# Shaping a minibinder for an Azospirillum ribbon-helix-helix protein

The target was a ribbon-helix-helix domain-containing protein from Azospirillum.

Target sequence: MQTLEKATAESTKGANIAMLMSWPMMTARTLPLPDRRARIRLETAVWDGLDAISAIEGRSIRELCGDLDASRSTGASLPSAIRNYVLDYFRKAERMQGL

Starting binder, 94 residues: NIAFIAIFLKIVQLELWIAVRKYKSLKEEKREKYEKAIKKIRKELEKIEKKLKEKIKKGKENKEELKKLWKELSKLMRAVDELLEKIEEERKKQ

Structure prediction before any mutation:
């Protein structure tokens, strides 16, 4: 009997809430880092953001990610460092455009 | 720059998805941090909404792209509002 599961789904009826729960699209890239090639899986939104940063800054993905890899804290994986960099970049850019 | 706004909206949507999953996976004591993050994201969406309204009024090009972004933004804001209502409702039951 799936009655409880149905009731739970019905209690969260907003189709808009269901959209929030959908899995974000992921893709993998092989990044040519200075010391290795790394296979990185990240959300497509993060890759799109990183590509935009590369164009805005005039810096290659290799250079950006290489710097992130070298500077990341001990507990942070490279994918996490890239994601946080992209998120922080766009938050800063939004605030500066507001000026 | 409509391309920048489109990417930024995708980034905010991703931030929201992360916050929601963290909220659901954590015990009540630790959920407050992510509830605050969701509320902060709601304010960011309002800022994007104001920028889109301005560009739609001024825009002579890309009007269809701006309207599409507006629809996506409106859906996201409604979903966040429904989520926040549900969170508040659950808090009352405790």
């Amino acid at each position: 009997m799936q009655t409880l599961e149905k009731a739970t789904a019905e209690s969260t009826k907003g189709a808009n809430i269901a959209m929030l729960m959908s899995w974000p699209m992921m893709t993998a890239r092989t990044l040519p880092l200075p010391d290795r090639r790394a296979r990185i899986r990240l959300e497509t939104a993060v890759w799109d953001g990183l590509d935009a940063i590369s164009a805005i800054e005039g810096r290659s993905i290799r250079e950006l990610c290489g710097d992130l890899d070298a500077s990341r804290s001990t507990g942070a994986s490279l994918p996490s460092a890239i994601r946080n960099y992209v998120l922080d970049y766009f938050r800063k850019a939004e605030r500066m455009q507001g000026l | 720059n409509i391309a920048f706004i489109a990417i930024f909206l995708k980034i905010v949507q991703l931030e929201l998805w992360i916050a929601v999953r963290k909220y659901k996976s954590l015990k009540e004591e630790k959920r407050e941090k992510y509830e605050k993050a969701i509320k902060k994201i709601r304010k960011e969406l309002e800022k994007i909404e104001k920028k889109l309204k301005e560009k739609i009024k001024k825009g002579k090009e890309n009007k269809e792209e701006l309207k599409k972004l507006w629809k996506e933004l409106s859906k996201l804001m409604r979903a966040v509002d429904e989520l926040l209502e549900k969170i508040e409702e659950e808090r009352k039951k405790q």

All structures and effects on binding described here were computed, and none was measured.

## The first helix and the third helix

The first candidate carried arginine in place of Lys10, a residue of the binder's first helix that formed a salt bridge with the target's Asp48. The mutation was expected to leave affinity about the same, so the starting design remained the template, the best design so far. Arginine kept the bridge and reached the target's Ala45, while a separate bridge from binder Glu44 to target Arg91 disappeared. Keeping the positive charge probably preserved what mattered.

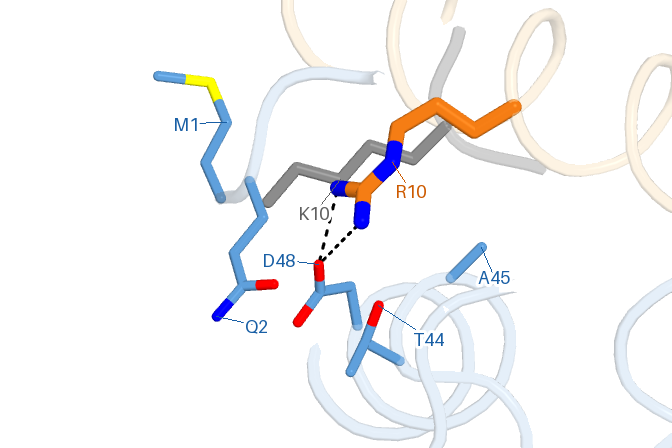
Arginine in place of binder Lys10 near target Thr44, Ala45 and Asp48, with the old side chain gray, the new one orange and target residues blue. In every panel, a dashed line is a polar contact in that particular model; a bond that most other predictions lack is treated as absent in the text.

Leucine was then tried in place of Lys10, the partner of Asp48. The prediction was reduced binding, and the mutation was dropped. No reliable pose emerged, so the reason was uncertain, but leucine had no charge to offer the aspartate.

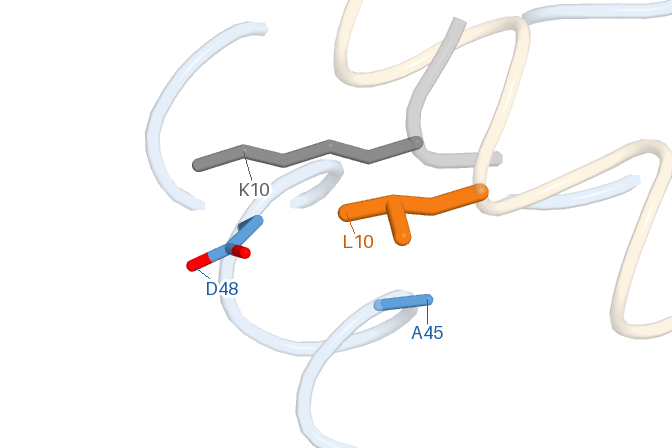
Leucine in place of binder Lys10, with target Ala45 and Asp48.

In the third helix, methionine was put in place of Glu82, which rested against the target's Ile17. With this mutation in the sequence, predicted affinity was essentially unchanged, and the template stood. Methionine touched both Ile17 and Lys13 of the target, but the extra contact apparently added little.

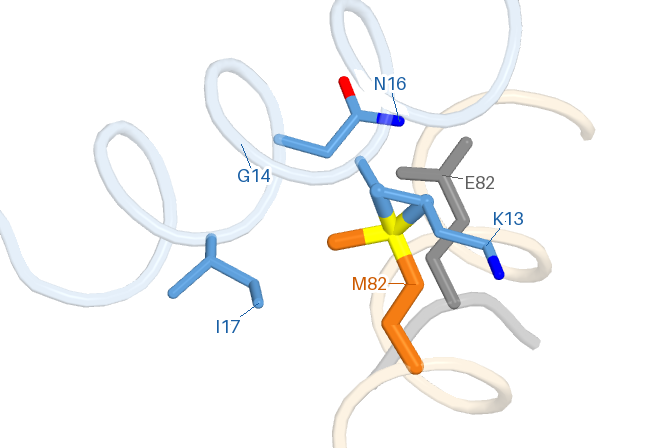
Methionine in place of binder Glu82, with target Lys13, Gly14, Asn16 and Ile17.

The next candidate had tyrosine in place of Lys10, again altering the residue paired with Asp48. It was flagged for a large predicted loss of affinity and set aside. The complex could not be modelled with confidence. Like leucine, tyrosine lacked the positive charge, and its rigid ring may have been harder still to accommodate.

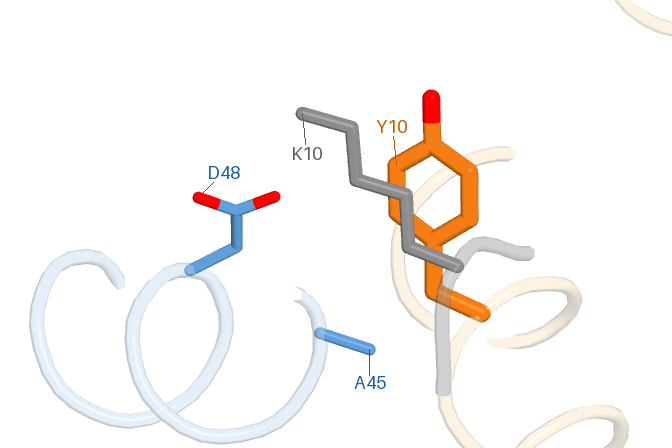
Tyrosine in place of binder Lys10, with target Ala45 and Asp48.

Leucine was tried in place of Ile11, which lay against Ala45 and Leu87, each on a target helix. According to the structural model, the mutation greatly increased binding, and this candidate became the template. Leucine kept both contacts and added the target's Val46, Val86 and Phe90, while binder Leu83 picked up target Ile17. The two side chains are the same size, but leucine branches farther from the backbone, which probably let it fill this hydrophobic pocket more fully.

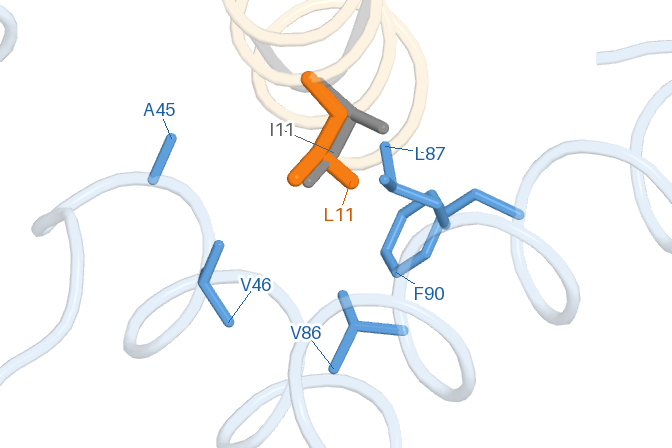
Leucine in place of binder Ile11, with target Ala45, Val46, Val86, Leu87 and Phe90.

## Around the target's Asn16 to Pro24 segment

Aspartate was introduced in place of Gln13, a first-helix residue with no consistent target contact. The mutation was expected to lower affinity and was not kept. Aspartate made no steady contact either. Elsewhere, binder Lys24, Ala79 and Leu83 lost contact with target Met21, Asn16 and Leu20, respectively, while binder Lys47 met target Glu94. The effect seemed indirect, perhaps because aspartate is poorly suited to the middle of a helix.

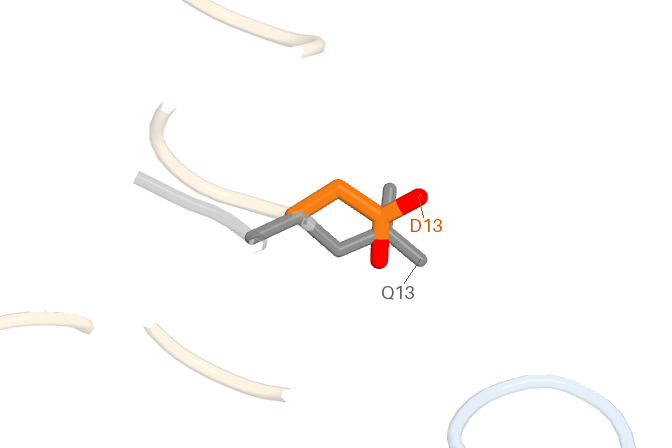
Aspartate in place of binder Gln13, with no target residue near enough to be drawn.

Another candidate carried tryptophan in place of Met77, a third-helix residue that had no steady hold on the target. The prediction was weaker binding, and methionine stayed. Tryptophan also found no lasting partner. Binder Lys47 gained target Glu94, but Lys24 lost target Met21, and Leu83 lost target Ile17 and Leu20. With no target surface to lie on, the large ring may have disturbed how the binder's helices sat.

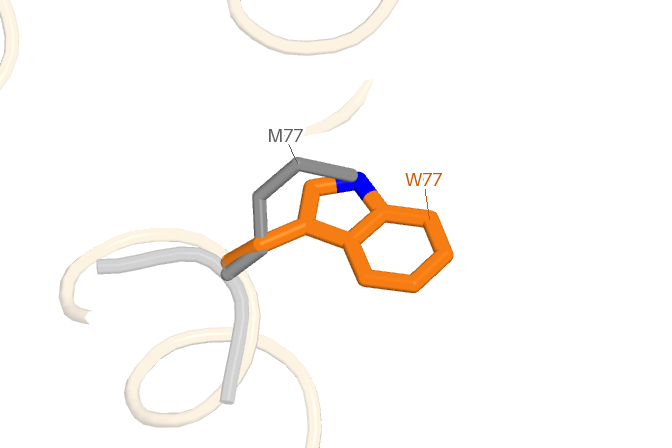
Tryptophan in place of binder Met77, with no target residue close enough to show.

Tyrosine was put in place of Leu14, which touched the target's Pro24 in a loop and Glu43 in a strand. Once tyrosine was present, predicted affinity was lower, so the template was retained. The new residue hydrogen-bonded to the target's Glu43 and Arg83 and leaned on both of them and Val46, but it left Pro24. The added bonds may not have repaid the loss of leucine's fit and the cost of taking polar groups away from water.

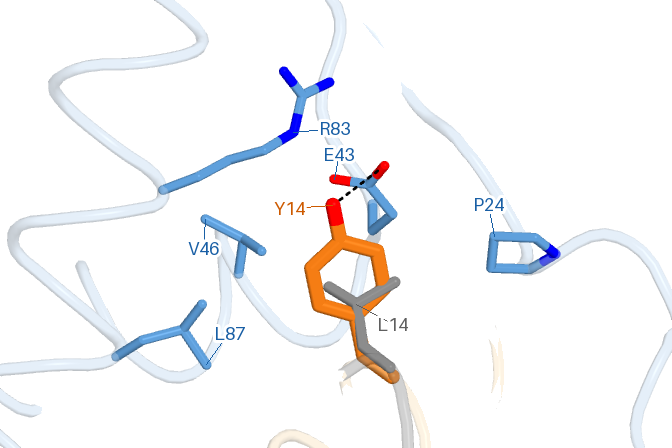
Tyrosine in place of binder Leu14, with target Pro24, Glu43, Val46, Arg83 and Leu87.

Phenylalanine was tried in place of Trp17, which lay against the target's Met21, Trp23 and Pro24 and hydrogen-bonded to the backbone of Met21 and Ser22. The model marked the mutation as probably neutral for affinity, and it was not adopted. Phenylalanine lost the hydrogen bonds but covered all four target residues, suggesting that aromatic packing mattered more here than the indole's bonding.

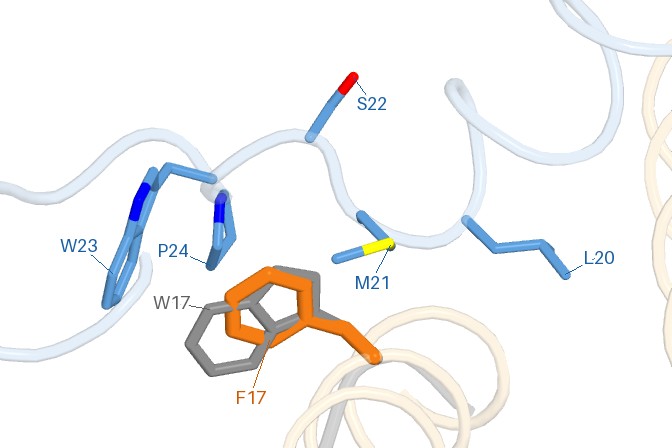
Phenylalanine in place of binder Trp17, with target residues Leu20 through Pro24.

In the third helix, arginine was placed at Lys75, which touched the target's Met19. According to the model, binding was largely unaffected, and lysine stayed. Arginine made the same contact, probably because either long side chain could lie along a methionine.

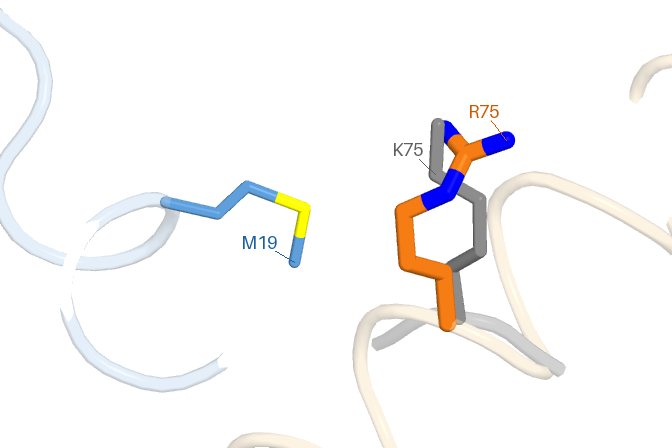
Arginine in place of binder Lys75, with target Met19.

## Facing the target's Asp48 and Phe90 helices

The next candidate had glutamate in place of Lys10, which in this template only grazed the target's Ala45 and Asp48. The mutation was expected to weaken binding and was discarded. It put a negative charge close to Asp48, where repulsion was the likely cost. Even a lightly engaged position could therefore be sensitive to charge.

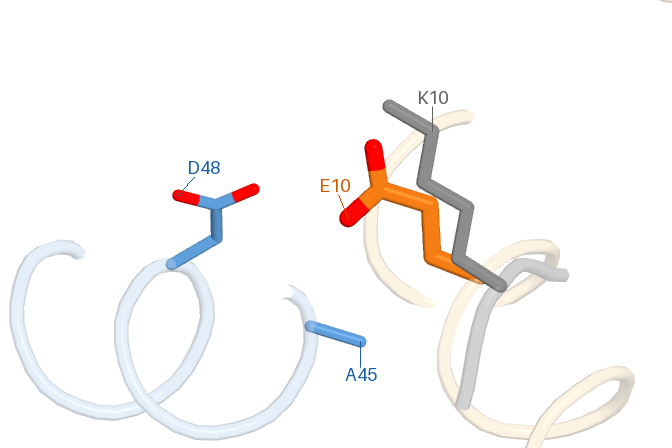
Glutamate in place of binder Lys10, with target Ala45 and Asp48.

Near the start of the first helix, arginine was put in place of Phe4, which nestled against the target's Phe90, Ala93 and Leu99. The prediction was reduced binding, so phenylalanine remained. Arginine gave up those partners and touched only target Ile56, and the bridge from binder Glu44 to target Arg91 was lost. A charged side chain was probably a poor match for this nonpolar patch.

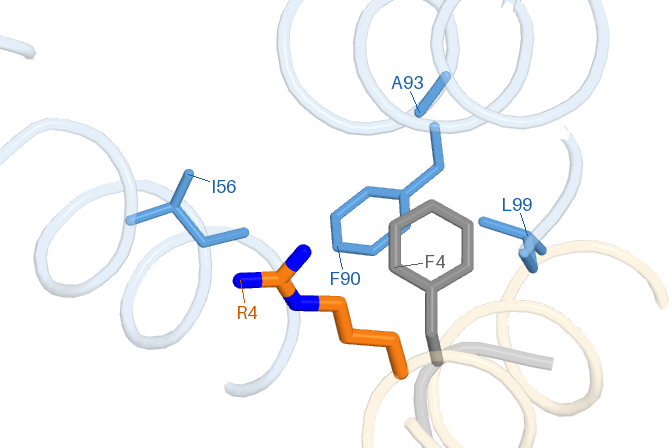
Arginine in place of binder Phe4, with target Ile56, Phe90, Ala93 and Leu99.

One turn along, lysine was tried in place of Phe8, which contacted the target's Phe90, Arg91 and Glu94. With lysine in the sequence, predicted affinity was higher, and the candidate became the new template, carrying Leu11 and Lys8. Lysine still lay against Phe90, hydrogen-bonded to its backbone and formed a salt bridge with Glu94, although binder Glu44 lost its bridge to Arg91. This site, where a target helix gave way to a loop, seemed to suit a nonpolar stem with a charged tip.

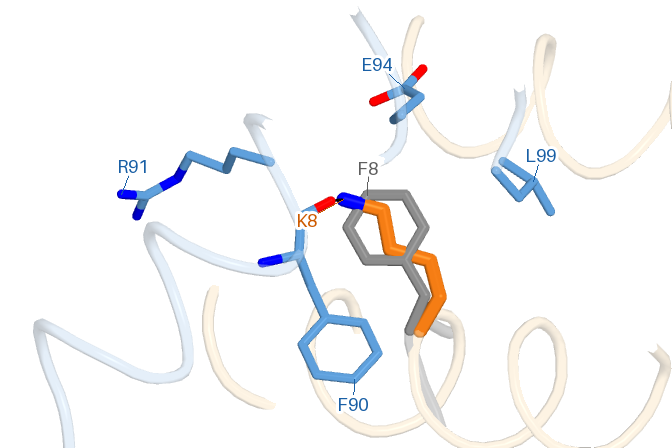
Lysine in place of binder Phe8, with target Phe90, Arg91, Glu94 and Leu99.

Tryptophan in place of Met77 was tested on this template, where methionine still had no regular target contact. It was flagged for a large predicted drop in affinity and was not carried forward. Tryptophan again stayed clear of the target. Binder Ala79 gained target Ile17, but binder Phe4, Lys8 and Leu14 lost their packing with target Ile56, Phe90 and Pro24, respectively. The ring apparently acted at a distance, though the contacts did not show how.

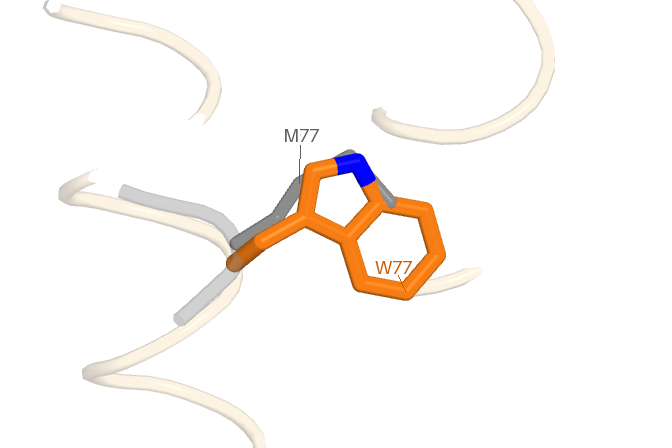
Tryptophan in place of binder Met77, with no target residue within drawing range.

Glycine was put in place of Ala79, which sat against the target's Asn16 and Leu20. In the structural model, binding stayed about level, and alanine was kept. Glycine merely brushed target Asn16, Ile17 and Leu20, while binder Lys8 added packing against target Glu94. The alanine's methyl group evidently contributed little.

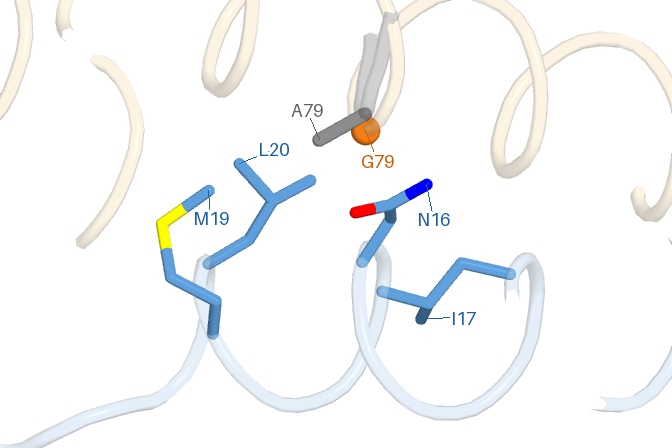
Glycine in place of binder Ala79, with target Asn16, Ile17, Met19 and Leu20.

Arginine in place of Lys10 was revisited, now alongside Lys8 and Leu11, with the lysine bridged to the target's Asp48. The mutation was expected to raise affinity, and the candidate became the template. Arginine held the bridge, packed against target Ala45 and hydrogen-bonded to target Thr44.

The pose also shifted. Binder Phe4 moved from target Phe90 and Ala93 to Ala52 and Gln97, binder Trp70 met Phe90, and binder Leu16 left target Leu20. Because the same mutation had been neutral in the starting design, its benefit probably depended on the earlier mutations and this rearrangement, as well as on arginine's ability to reach two polar partners.

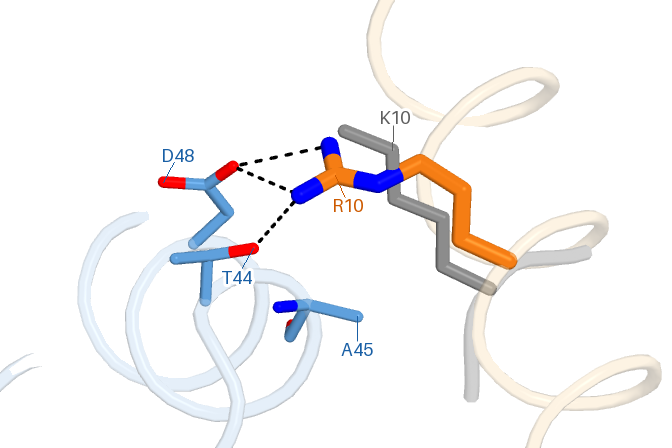
Arginine in place of binder Lys10, with target Thr44, Ala45 and Asp48.

Tryptophan was again put in place of Met77, which in the shifted pose rested on the target's Leu87 and Arg91. The prediction was little change in binding, and the template stood. Tryptophan kept both contacts and added target Phe90, but binder Trp70 lost its own contact with that residue. Having a surface to lie on may have made the ring tolerable, while it merely took over from a neighbor.

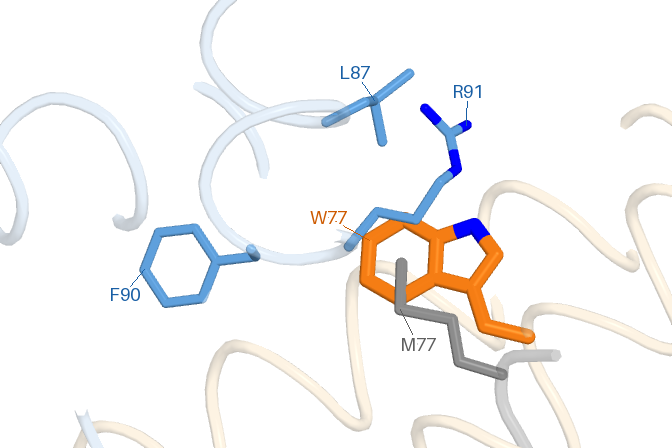
Tryptophan in place of binder Met77, with target Leu87, Phe90 and Arg91.

## The whole interface

The best design carried leucine in place of Ile11, lysine in place of Phe8 and arginine in place of Lys10. It was predicted to bind far better than the starting design, with a confidently modelled interface.

Its sequence: NIAFIAIKLRLVQLELWIAVRKYKSLKEEKREKYEKAIKKIRKELEKIEKKLKEKIKKGKENKEELKKLWKELSKLMRAVDELLEKIEEERKKQ

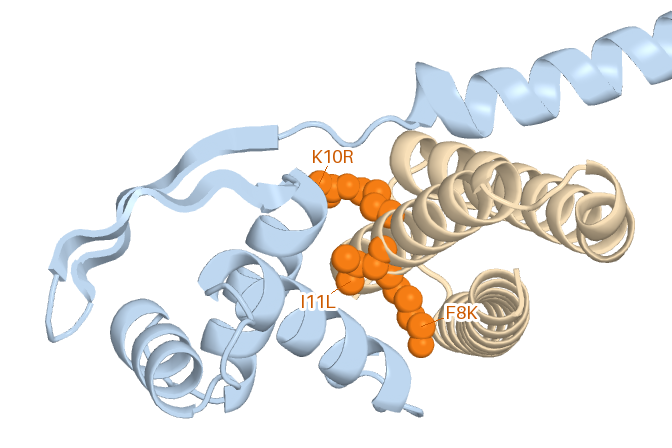
The whole final complex, with the target pale blue, the binder pale orange and the side chains that differ from the start as orange spheres.

The predictions favored a first helix with a hydrophobic center and well-placed charges around it. Leucine at binder position 11 filled the pocket of target Ala45, Val46, Val86, Leu87 and Phe90. Position 10 called for a positive charge facing target Asp48, best supplied by arginine once Lys8 and Leu11 were present. Position 8 favored lysine over phenylalanine beside target Phe90. Phenylalanine suited position 4, leucine suited position 14 against target Pro24 and Glu43, and either aromatic tested at position 17 could cover target Trp23 and Pro24.

Other modelled contacts were never tested by mutation. Binder Ile7 touched target Asp48 and Phe90, binder Glu15 and Asp81 both bridged to target Arg91, and binder Lys63 and Trp70 held the target's C-terminal loop.

The predictions disfavored leucine, tyrosine or glutamate at binder position 10, arginine at 4, aspartate at 13 and tyrosine at 14. Tryptophan at 77 was at best neutral, and the changes at 75, 79 and 82 made little difference. The predicted gains came from matching shape and charge along the first helix, whereas extra contacts alone did not ensure one.